A lysine beside a patch of leucine, isoleucine and phenylalanine gave this site its character, setting a positive charge against an oily surface. The target was the HTH-type transcriptional regulator VirS of Acinetobacter stercoris, or possibly one domain of it.

Target sequence: MNIKKSTSDKILFNFLAQYADEVLDKVPKRIDFIENVKAAILKSIVNGHPTIYVVAEYLNLPIRSLQNKLKSRNVTFQELMNEIRLFLAKKYLLEDHRSILEVSHLLGYKEQTSFIRAFKTWTGESPMRWREKH

The starting design was a three-helix minibinder of 72 residues: MSEEEKKIIKENIKKLNEIKELIVKLVKAGEGSFDGELFKIELKKAKNLKEFEKVLKKYKKEFEEEEKEVEQ

Predicted structure:
Amino acid sequence: MNIKKSTSDKILFNFLAQYADEVLDKVPKRIDFIENVKAAILKSIVNGHPTIYVVAEYLNLPIRSLQNKLKSRNVTFQELMNEIRLFLAKKYLLEDHRSILEVSHLLGYKEQTSFIRAFKTWTGESPMRWREKH
Amino acid sequence: MSEEEKKIIKENIKKLNEIKELIVKLVKAGEGSFDGELFKIELKKAKNLKEFEKVLKKYKKEFEEEEKEVEQ
Repeated sequence: MNIKKSTSDKILFNFLAQYADEVLDKVPKRIDFIENVKAAILKSIVNGHPTIYVVAEYLNLPIRSLQNKLKSRNVTFQELMNEIRLFLAKKYLLEDHRSILEVSHLLGYKEQTSFIRAFKTWTGESPMRWREKH
Repeated sequence: MSEEEKKIIKENIKKLNEIKELIVKLVKAGEGSFDGELFKIELKKAKNLKEFEKVLKKYKKEFEEEEKEVEQ
């Protein structure tokens, strides 16, 4: 067998990716509905499509059913989205050399000013001032 | 098969096994946290070995830093 570095790396990656899929599929699913919704929201933001439609698809639920289940637990989809956006905002703000504009885009905001306003509402200070303190 | 080819195969198997062990360790370290969920999402998005290893290194460092804080 004649193995070159680039071919070896491709073969190694394919085996590791398959192994990771198997390991990750065996992790027990969360039994708490709200925690499952939060995890789906996290995935939707990181994959660039943070909408209730994508989240409902991830959960294999009709959107109306998702909304009703959230309502019965006295929370809204937007409240959970904001919680996860704040978690990710803090992580992205601390990653080296990310601009405030880039962070806003990663979180799914169309305009940087909308992100800045939301972050001030959540934390009491601008993203730039918060990053300087942390 | 040449001795050079046998050596390459053996090194790749060793690397494969080391990375497999690291994946399991990081999945366990991230259980019950959103950092663990983020690790899983980022690992599945990797498109090549370089990106895959970068994710592993990032989360190895992150979970080791959390471990040091608990010990103090």

All structures were computed, and the effect of each mutation was inferred from the modelled interface, with nothing measured. Helices 1 and 3 of the binder lay against the target's hydrophobic stretch from L12 to Y19, while helix 2 reached R30, L42, F87 and the lysine, K91. Each trial mutated the binder and was compared with the template, the best design up to that point.

## Trial 1: positions 16 and 23

Variant L16M+I23P, assessed against the target, showed a predicted loss in affinity. In helix 1, methionine kept the target's L12 and F15 but no longer reached its L16, and proline gave up the contact with Y19. Proline also disrupts helices, although the mutations were not tested separately.

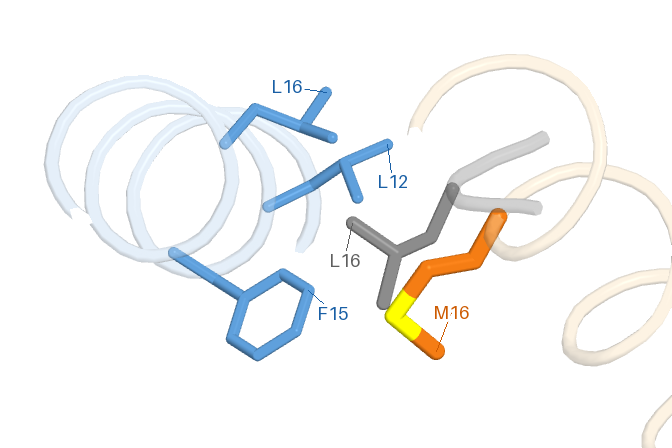
L16M beside target L12, F15 and L16, with the old side chain gray, the new one orange and target residues blue. In every panel, a dashed line is a polar contact in that particular model; the text counts only contacts that most of the models share.

## Trial 2: positions 5 and 40

The predicted result for E5R+K40R was an improvement, and it became the template. R40, in helix 2, retained the lysine's contact with target L24. Both arginines sat near positive target residues, R5 by K4 and R40 by R30, which hardly explained a gain. Elsewhere, helix 1 made new contacts with target A20 and V23.

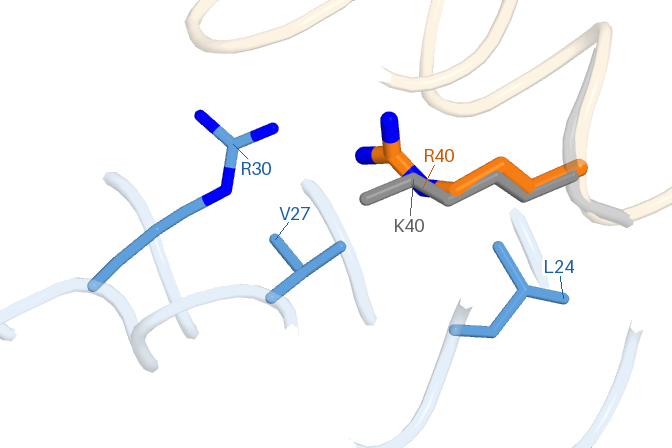
K40R with target L24, V27 and R30.

## Trial 3: position 5

Swapped into the template, R5Y did not appreciably alter predicted binding. Tyrosine removed the like charge near target K4 and rested against I3, suggesting that this end of helix 1 mattered little. R5 was kept.

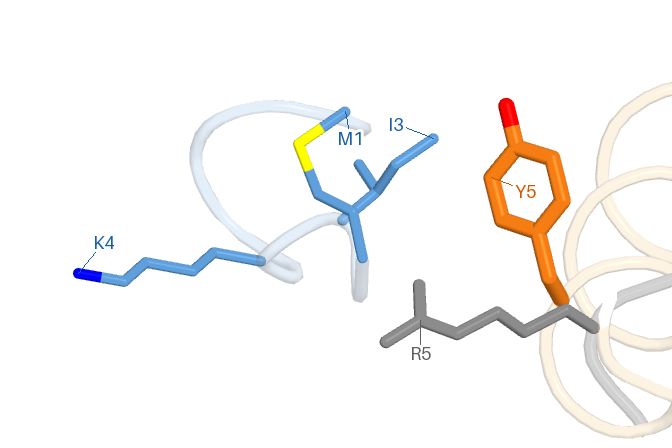
R5Y near target M1, I3 and K4.

## Trial 4: positions 24 and 37

Variant V24R+E37A lost predicted affinity. R24 hydrogen-bonded to target Y19 but lost valine's contact with V23. Alanine, in helix 2, gave up glutamate's salt bridge to target R30 and its contact with A39, and only grazed L42. Either mutation could have been responsible, so both were discarded.

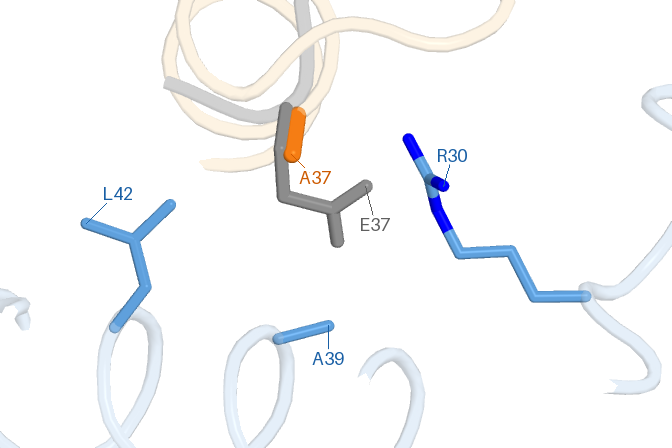
E37A facing target R30, A39 and L42.

## Trial 5: positions 19 and 33

Overall, I19L+S33G was a neutral change in the prediction, and the template stood. Leucine met target L16 as isoleucine had, an exchange of similarly sized hydrophobic groups. Loop position 33 only brushed target R30, with or without a side chain.

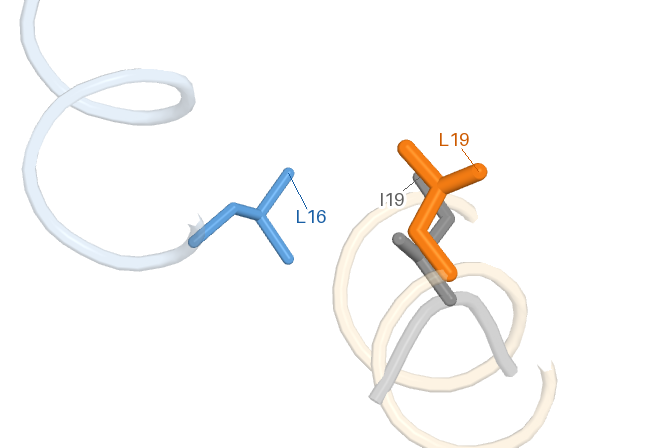
I19L against target L16.

## Trial 6: position 35

Introduced into the template, D35W impaired predicted binding. The aspartate in helix 2 had both touched target F87 and formed a salt bridge with K91. Tryptophan kept only the F87 contact, and its large ring apparently could not compensate for the missing charge.

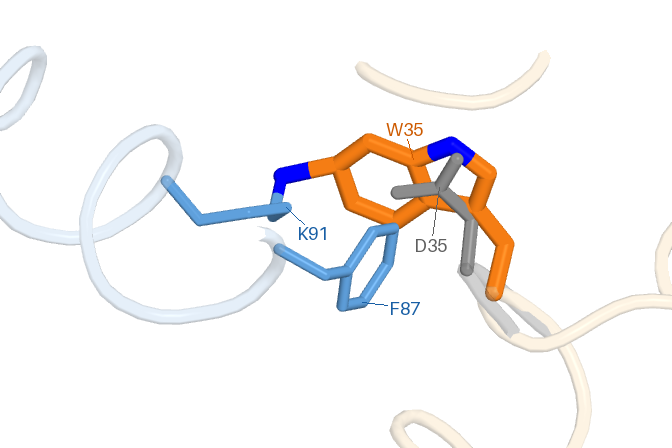
D35W beside target F87 and K91.

## Trial 7: positions 35 and 62

Variant D35N+E62Q showed a large loss in predicted affinity. The acids, in helices 2 and 3, had both paired with target K91, whereas neither amide held a steady contact. The bridge from binder E37 to target R30 also disappeared. Since amides nearly preserve the acids' shapes, lost charge was the likely cause.

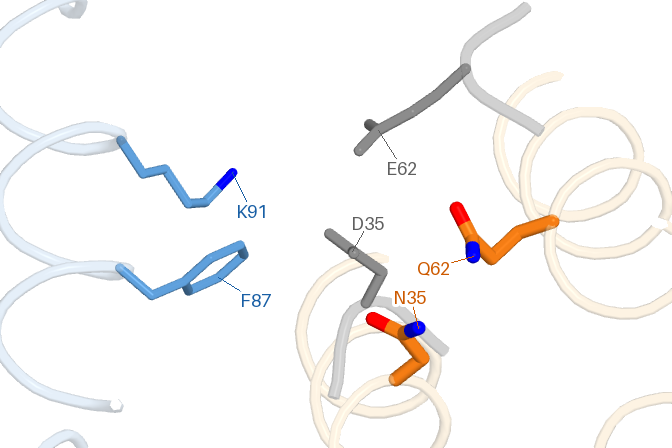
D35N+E62Q near target F87 and K91.

## Trial 8: positions 37 and 46

For E37F+A46V, the prediction was a severe setback. Phenylalanine touched target K38, A39 and L42 but could not pair with R30, while valine in the loop settled against target F13. Both rejected variants at position 37 had lacked the salt bridge, which suggested a role for it, though each carried another mutation.

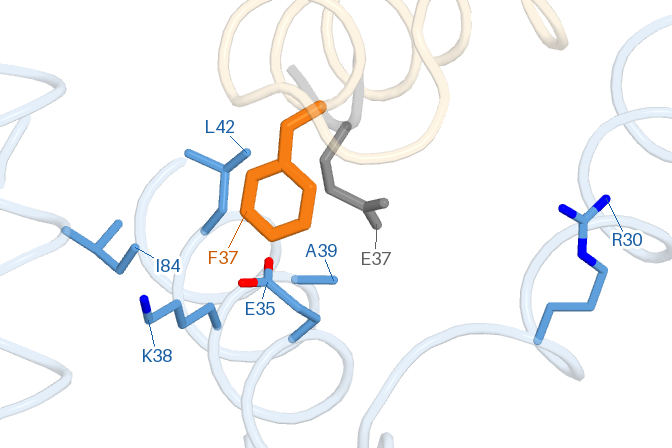
E37F among target R30, K38, A39 and L42.

## Trial 9: positions 20 and 38

Placed in the template, K20L+L38I greatly impaired predicted binding. K20 had lain along target F15 and Y19, and L38 against L88. The variant could not be positioned reliably on the target, so no new contacts could be read and neither mutation could be singled out.

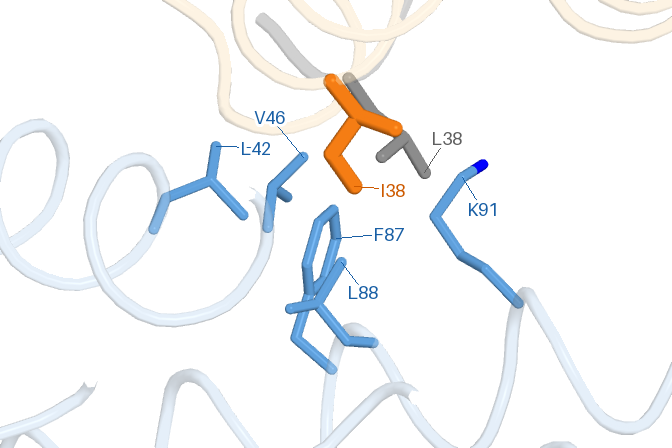
L38I with target L42, F87, L88 and K91.

## Trial 10: position 31

Variant E31Y gained predicted affinity and became the template. Glutamate in this loop had scarcely reached target P28, whereas tyrosine lay against it, as aromatic rings often do with proline. Binder R40 also gained target V27, and K45 exchanged a hydrogen bond to the backbone of target V46 for packing against that residue.

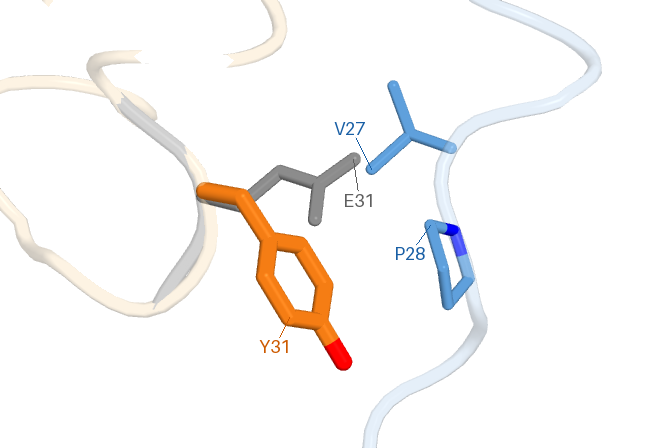
E31Y beside target V27 and P28.

## Trial 11: position 45

K45M amounted to a major predicted setback. The lysine in helix 2 had rested against target V46, but methionine, though similarly long and flexible, found no stable partner. Lysine's charged tip may have helped to position it, although the contacts did not explain so large a loss.

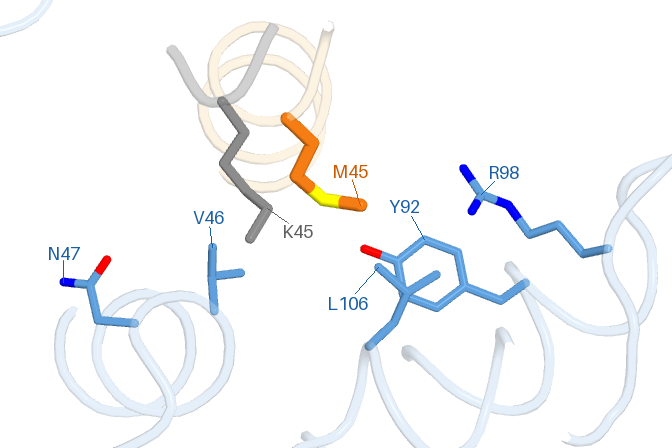
K45M near target V46, N47 and Y92.

## Trial 12: positions 34 and 62

Swapped in together, F34L+E62I boosted predicted binding and gave the new template. Leucine, in helix 2, kept target I84 and F87 while releasing K38, and isoleucine abandoned the salt bridge to K91. The gain had no evident source in these contacts, but the acid at 62 was clearly dispensable here, with D35 still present.

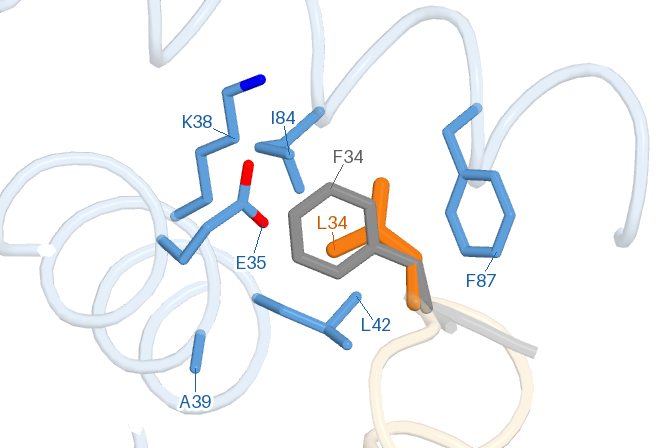
F34L with target K38, I84 and F87.

## Trial 13: position 35

Variant D35A suffered a large predicted loss in affinity. Alanine removed the remaining salt bridge to target K91 and hardly reached F87. The whole binder shifted, with helix 1 losing contacts to target L16 and Y19, which suggested that the aspartate had anchored its placement.

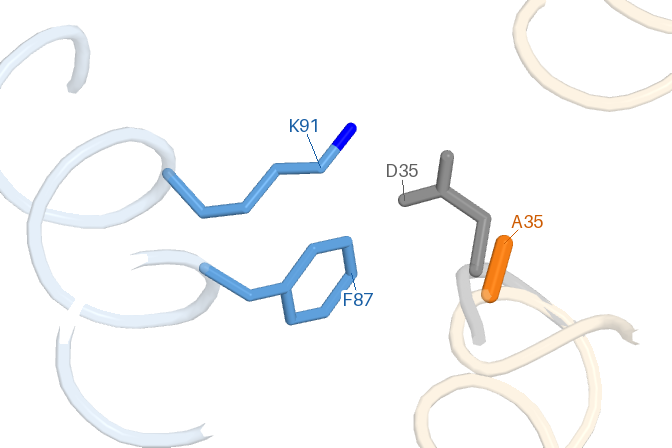
D35A facing target F87 and K91.

## Trial 14: positions 46 and 58

The modelled outcome of A46F+K58F was a setback. F46 engaged target F13, which alanine had only skimmed, but binder L49 lost its own contact there. In helix 3, F58 forfeited lysine's salt bridge to target E95 and gained no steady partner. Crowding, lost charge or both may have contributed.

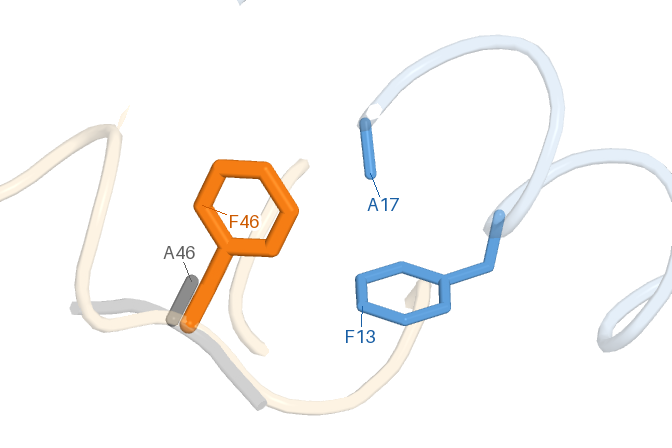
A46F beside target F13 and A17.

## Trial 15: position 48

Substituted into the template, N48S left predicted binding essentially unchanged and was not retained. Both small polar side chains sat in the loop at the fringe of target F13, with little contact to gain or lose.

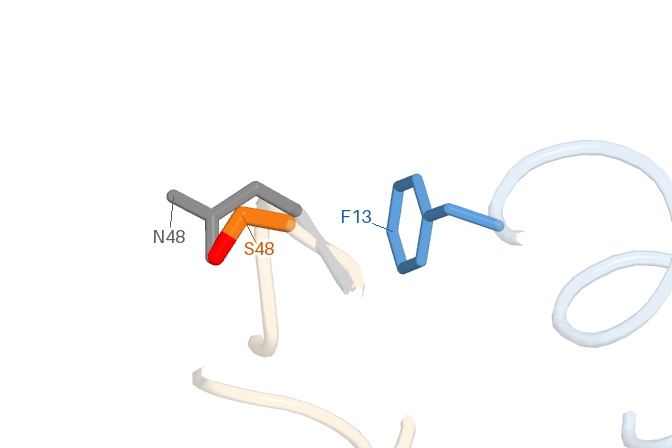
N48S near target F13.

## Trial 16: positions 31 and 34

Variant Y31L+L34K showed a steep fall in predicted affinity. L31 kept target V27 but lost P28. K34 formed a salt bridge with target E83 while still touching I84 and F87, and holding a charge against that hydrophobic patch may have cost more than the bridge returned.

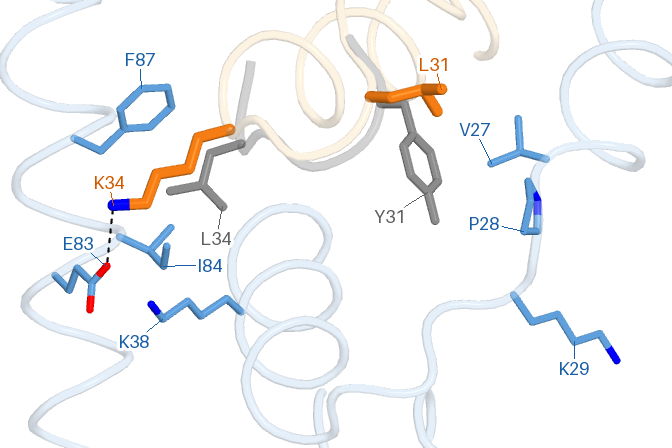
Y31L+L34K with target V27, P28, E83, I84 and F87.

## Trial 17: position 31

Y31E proved neutral in the prediction, and tyrosine stayed. Glutamate lost target P28 and only grazed V27, so the ring's earlier benefit was either modest or dependent on its surroundings. This tolerance made L34K the likelier cause of the preceding loss, without proving it.

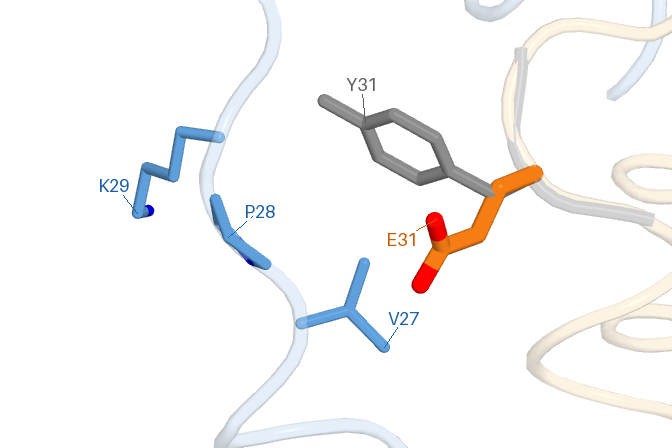
Y31E near target V27, P28 and K29.

## The final design

The best design came from trial 12 and carried E5R+E31Y+F34L+K40R+E62I. It was predicted to bind far better than the starting design, with a confidently modelled interface.

Final sequence: MSEERKKIIKENIKKLNEIKELIVKLVKAGYGSLDGELFRIELKKAKNLKEFEKVLKKYKKIFEEEEKEVEQ

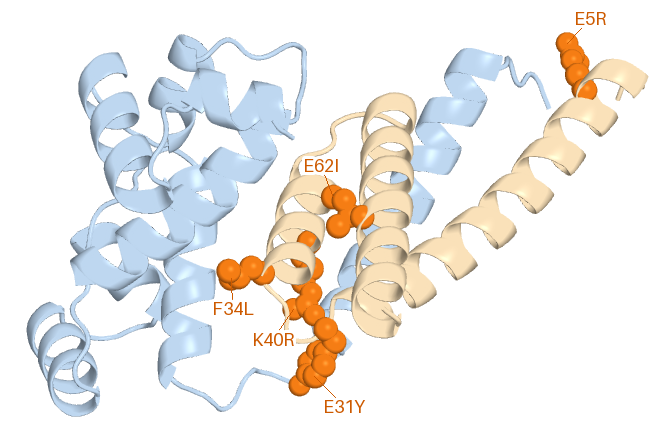
The final complex, with the target pale blue, the binder pale orange and the mutated side chains as orange spheres.

The predictions favored, most clearly, an aspartate at binder position 35 facing target K91, and a lysine at 45 against target V46. Around them, hydrophobic side chains carried helix 2: leucine at 34 on target I84 and F87, L38 on L42 and L88, and I41 on L42 and V46. Binder L16, I19, I23, L49 and F52 covered the target's hydrophobic stretch from L12 to V23. An acid at 37 for target R30 and a base at 58 for target E95 also appeared worth keeping, though only paired mutations tested them.

Binder positions 5, 19, 33 and 48 tolerated the substitutions tried, 62 needed no acid alongside L34 and D35, and tyrosine at 31 was helpful but replaceable. The models argued against any uncharged replacement tried for D35 and against methionine at 45. Less certainly, they disfavored proline within helix 1, a charge at 34, extra bulk at 46, and the combination K20L+L38I.